The target was a bacterial HicA family toxin of a type II toxin-antitoxin system.

Target sequence: MKRKDLIRELEQMGCILIRHGARHDWYQNPKTKVSQPVPRHGEIKETLARHIIKTLKGENPRGGSNVNEAGDEPR

Starting antibody Fv, with the heavy chain (HC) and light chain (LC) each numbered sequentially: VH: QITLKESGPTLVKPTQTLTLTCTVSGFSLTDYDVNWIRQPPGKALEWLGVILMKGIEVYNAAFMSRLTITKDNSKNQVVLTMNNMDPVDTATYYCARPLTEVERMLFGYWGQGTLVTVSS VL: DIQMTQSPSSLSASVGDRVTITCKASQDIDDSLAWYQQKPGKAPKLLIYDASTRATGVPDRFSGSGYGTDFTFTISSLQPEDIATYFCQQYELLPATFGQGTKLEIK

All structures and changes in binding were predicted by computation, and none was measured experimentally.

The LC S32G+L94W variant was expected to bind less tightly than its parent, the starting design, and was set aside. LC S32 in CDR-L1 had only grazed target H24, whereas LC L94 in CDR-L3 had nestled among target W26, S35, Q36 and P37, with a backbone hydrogen bond to Q36. Tryptophan may have been too large for that site, but no reliable pose emerged and the two mutations were not separated.

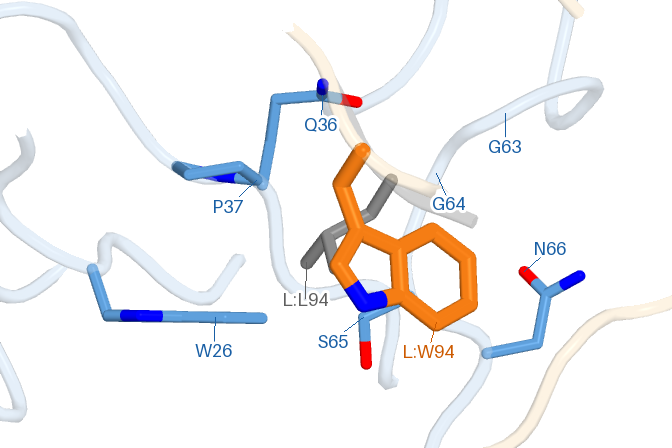
LC L94W, with the old side chain in gray, the new one in orange and target residues, including W26, Q36 and P37, in blue. The close-ups each come from a single predicted structure, whose polar contacts are dashed; the description keeps to bonds found in a majority of the models.

Against the parent, HC M53I + LC S32N won on predicted affinity. In CDR-H2, isoleucine rested against target R19, which methionine had scarcely reached, while LC N32 formed a hydrogen bond to target R23. The pose shifted, and LC E92 gained contact with target L48. Both mutations replaced a marginal contact with a definite one, so either could have contributed. This variant became the parent.

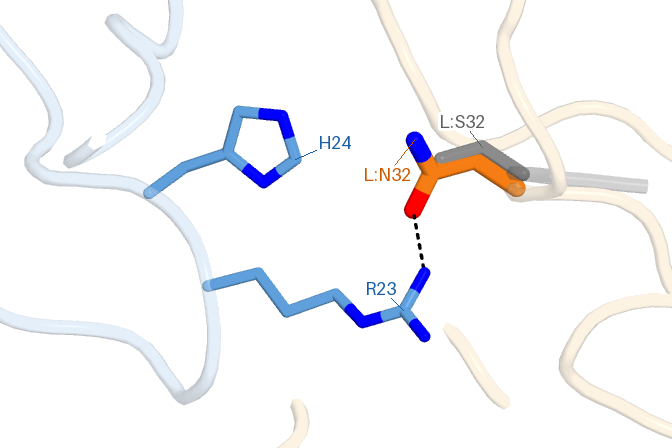
LC S32N beside target R23 and H24.

For HC D33P+R104V, the prediction was weakened binding, and the parent was retained. Proline removed the salt bridge between HC D33 in CDR-H1 and target R19 and made no stable contact of its own. In CDR-H3, valine kept the arginine's contacts with target R19 and W26 without placing a positive charge beside R19. The pose moved, separating HC E57 from target Q28 and HC M64 from target V34. The lost salt bridge was a plausible cause.

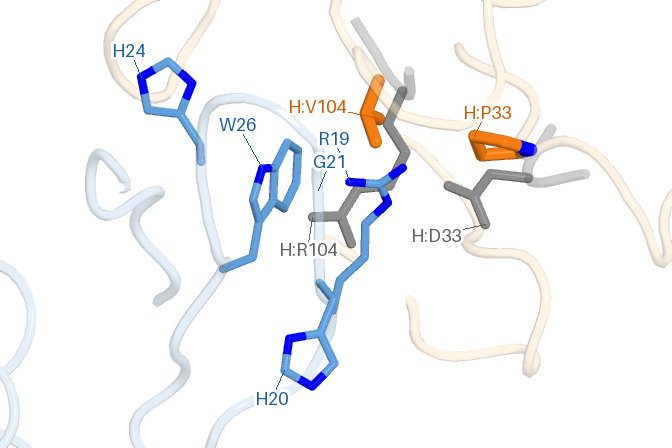
HC D33P+R104V with target R19, H24 and W26.

According to the prediction, HC L52N bound far worse than the parent, and it was dropped. This CDR-H2 leucine had lain against target I18 and R19. The variant could not be placed with confidence, but a polar amide was presumably a poor partner for isoleucine and for the aliphatic stem of arginine.

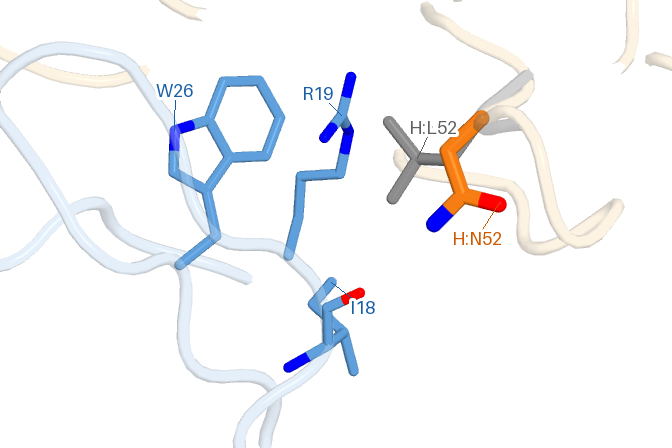
HC L52N, laid onto the parent's pose, with target I18, R19 and W26.

The binder was next altered by LC D30Y+L93Q, which greatly loosened its modelled grip and was not kept. LC D30 in CDR-L1 had formed a salt bridge with target K45, and LC L93 in CDR-L3 had leaned on the helical target residues L48 and H51. No dependable pose was obtained. Removing the charge, making a hydrophobic contact polar, or both could have been responsible.

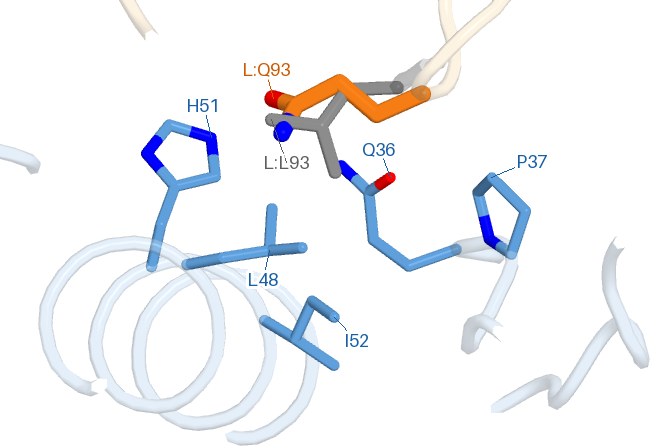
LC L93Q, laid onto the parent's pose, with target L48, H51 and I52.

Introduced alone, HC R104V improved the predicted affinity and was carried forward. Valine stayed against target W26 and gave up the arginine's contact with target R19, while HC V50 lost touch with W26. Relief of the repulsion between the two arginines probably outweighed these losses. Since the same parent had fared worse with HC D33P+R104V, that earlier decline could now be assigned to the proline mutation.

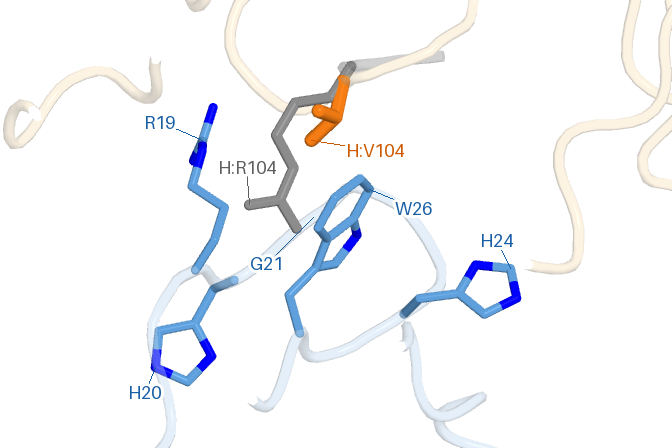
HC R104V with target R19, H24 and W26.

The HC D33Y+I56L variant was expected to bind much less tightly than the new parent and was discarded. Tyrosine removed the carboxylate that had paired with target R19, and leucine changed the branching of a CDR-H2 side chain that had touched target I18. The charge loss seemed the more drastic change, although the absence of a trustworthy pose or single mutants left this uncertain.

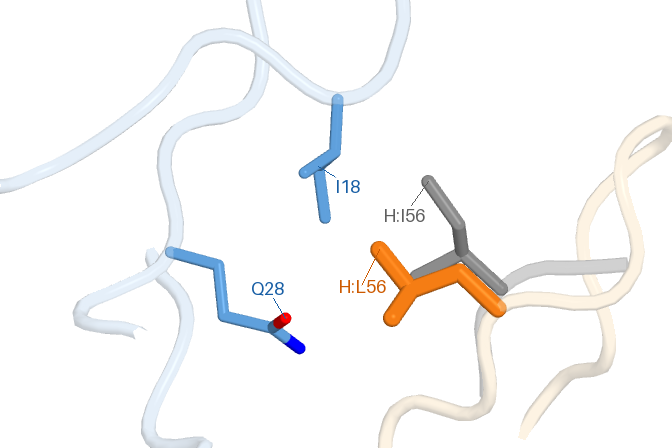
HC I56L, laid onto the parent's pose, with target I18 and Q28.

Against the parent, HC D33L+E101L lost heavily on computed affinity and was not adopted. Both acidic residues had engaged target R19, HC D33 through its salt bridge and HC E101 in CDR-H3 through a backbone hydrogen bond. The variant had no convincing binding mode. Two leucines probably left the target arginine without nearby countercharge.

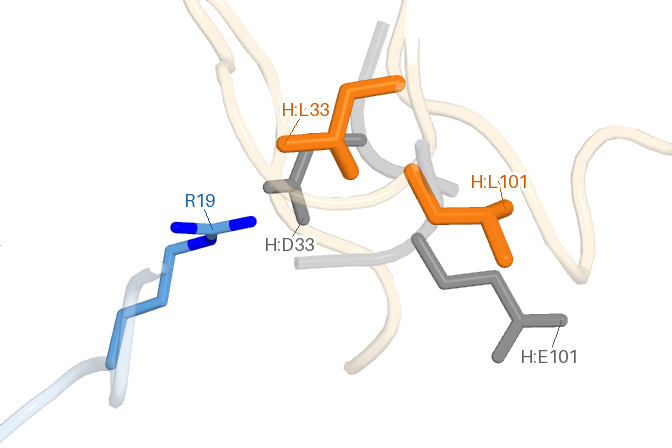
HC D33L+E101L with target R19.

For HC E101A + LC L93Y, the prediction was greatly weakened binding, so the parent stood. Alanine preserved the backbone hydrogen bond to target R19, and tyrosine met target L48 and H51 as leucine had. The contacts therefore did not explain the decline.

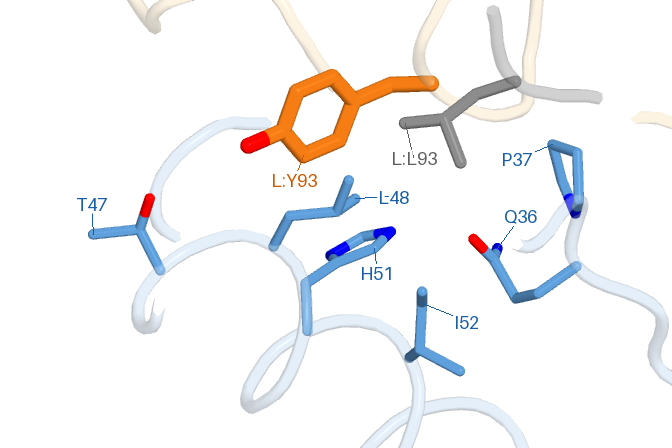
LC L93Y with target P37, L48, H51 and I52.

According to the prediction, LC E92Y bound worse than the parent, and it too was set aside. In CDR-L3, glutamate had hydrogen-bonded to target H24, whereas tyrosine lay against target P39 and L48. LC D28 also lost its packing against target K45. The added nonpolar contact apparently did not repay the loss of the polar one.

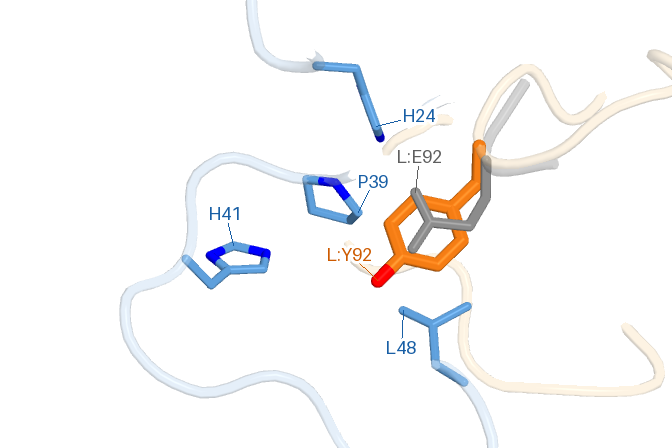
LC E92Y with target H24, P39, H41 and L48.

When the binder was altered by LC L93F, its modelled grip loosened sharply, and leucine was retained. Phenylalanine still reached target L48 and H51, but neighbouring LC L94 lost contact with target P37. Together with the variant containing LC L93Y, this suggested that an aromatic ring fitted poorly against the target helix, even when it touched the same residues.

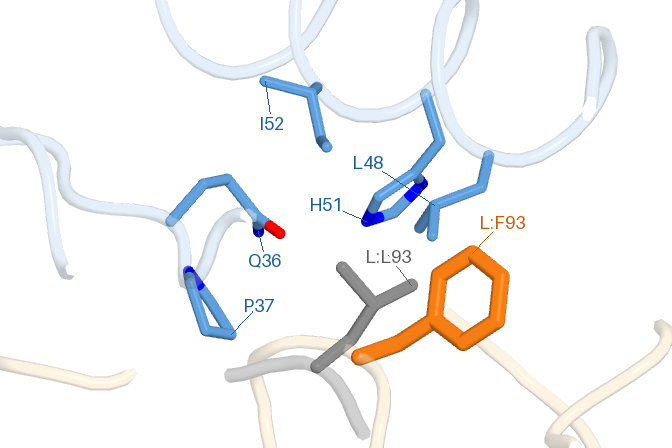
LC L93F with target P37, L48, H51 and I52.

Introduced into the parent, HC V104K compromised the predicted affinity and was not kept. Lysine left target W26 for A22 and R23, bringing like charges together. HC V50 regained target W26 and LC L93 reached target I52, while HC E103 lost target A22. With both lysine and arginine ranking below valine, a positive charge seemed ill suited to this position near two target arginines.

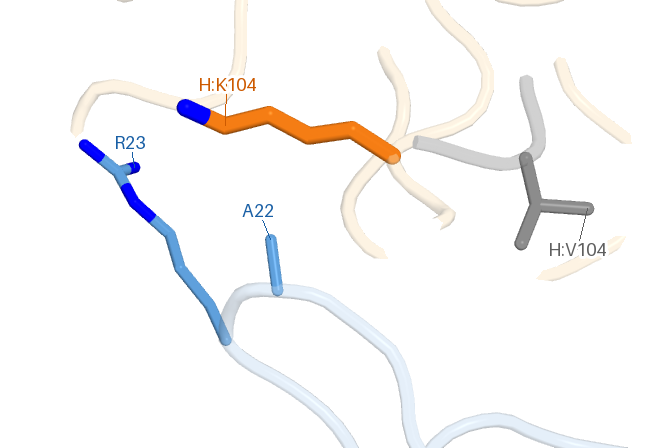
HC V104K with target A22 and R23, the parent laid onto the variant's pose.

The HC V102G + LC E92Q variant was expected to bind more tightly than the parent, which it replaced. In CDR-H3, glycine gave up valine's packing against target A22 but kept the hydrogen bond between their backbones, which needs no side chain. Glutamine preserved the hydrogen bond to target H24 and added contact with L48, a hydrophobic neighbour that may better tolerate a neutral amide. HC V50 returned to target W26, although the backbone hydrogen bonds from HC E57 to target Q28 and from HC E101 to target R19 disappeared. Neither mutation could be credited alone.

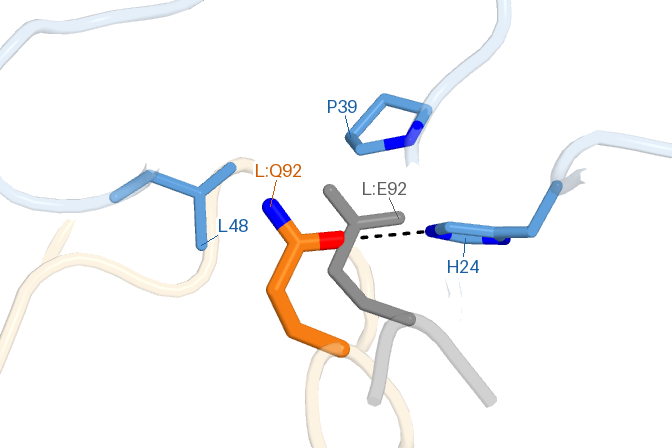
LC E92Q with target H24, P39 and L48.

Against this parent, HC E57K + LC Q92K lost by a wide margin on predicted affinity and was discarded. HC position 57 in CDR-H2 only brushed target Q28 with either side chain. LC K92 lost the glutamine's hydrogen bond to target H24 and its close contact with L48, merely skimming these residues, P37 and P39. The contacts thus pointed to the LC mutation, although either added positive charge might have been unfavourable near such a basic surface.

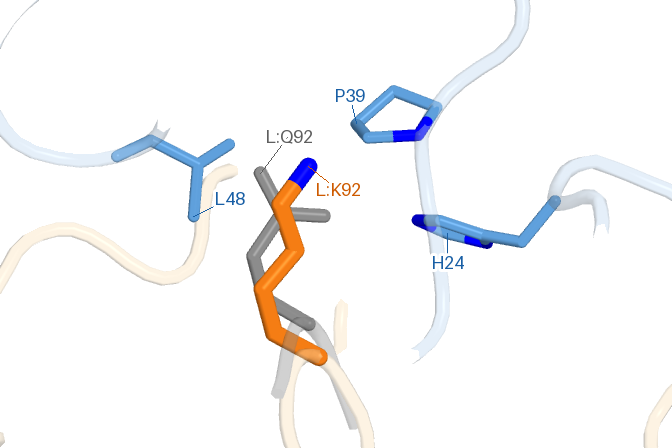
LC Q92K with target H24, P39 and L48.

For LC N32D, the prediction was weakened binding, and asparagine was kept. The hydrogen bond to target R23 became a salt bridge, but LC Q92 lost its hydrogen bond to target H24 and HC V50 withdrew from target W26. Because LC D31 and D50 already paired with R23, another carboxylate may have crowded the site with negative charge for little return.

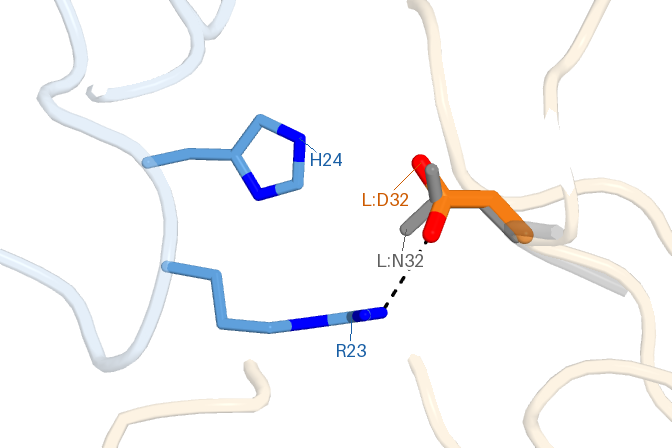
LC N32D beside target R23 and H24.

According to the prediction, LC L94T+P95S bound worse than the parent and was not adopted. Threonine kept the contact with target W26 and the backbone hydrogen bond to Q36, and added hydrogen bonds to Q36 and the S35 backbone. However, it lacked the leucine's packing against target S35, Q36 and P37. HC V50 and E103 also lost target W26 and A22, respectively. LC position 95 made no lasting contact in either form, but removing its proline may have made CDR-L3 more flexible.

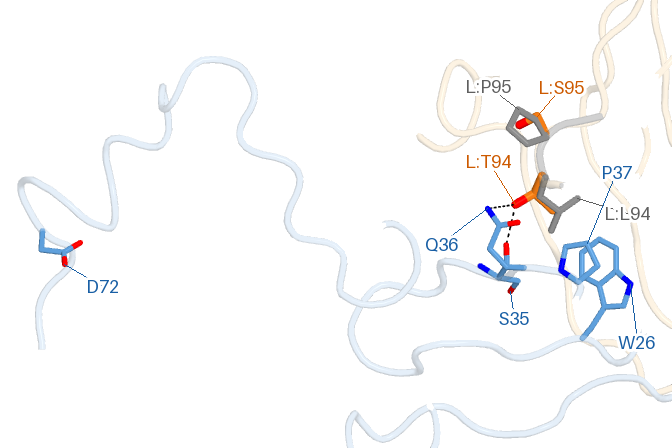
LC L94T+P95S with target W26, S35, Q36 and P37.

The best design overall carried HC M53I+V102G+R104V and LC S32N+E92Q. It was predicted to bind far better than the starting design, with moderate confidence in the modelled interface.

Final sequence: VH: QITLKESGPTLVKPTQTLTLTCTVSGFSLTDYDVNWIRQPPGKALEWLGVILIKGIEVYNAAFMSRLTITKDNSKNQVVLTMNNMDPVDTATYYCARPLTEGEVMLFGYWGQGTLVTVSS VL: DIQMTQSPSSLSASVGDRVTITCKASQDIDDNLAWYQQKPGKAPKLLIYDASTRATGVPDRFSGSGYGTDFTFTISSLQPEDIATYFCQQYQLLPATFGQGTKLEIK

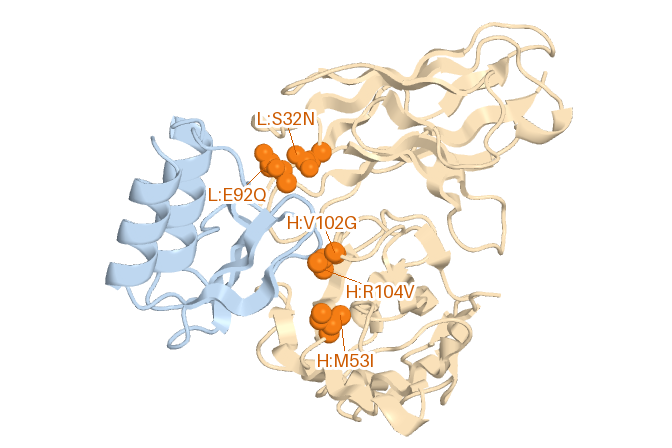
The final complex, with the target in pale blue, the binder in pale orange and side chains that differ from the start as orange spheres.

Overall, the predictions favoured a binder that met the target's basic residues with acidic ones: HC D33 at R19, LC D31 and D50 at R23, and LC D28 and D30 at K45. Nonpolar, nonaromatic side chains carried much of the remainder. HC L52, I53 and I56 covered target I18 and R19; HC V50, V58, V104 and M105 joined LC L94 around target W26; and LC L93 lay along the helix at target L48, H51 and I52. The preferred variants had neutral amides at LC 32 and 92, hydrogen-bonded to target R23 and H24, while glycine sufficed for the backbone bond from HC 102 to target A22.

The predictions disfavoured positive charge at HC 104, a polar amide at HC 52, aromatic rings at LC 92 and 93, and an additional acid at LC 32. Every variant that replaced HC D33 or LC L94 also ranked lower, as did the one with lysine at LC 92, although each of these carried a second mutation.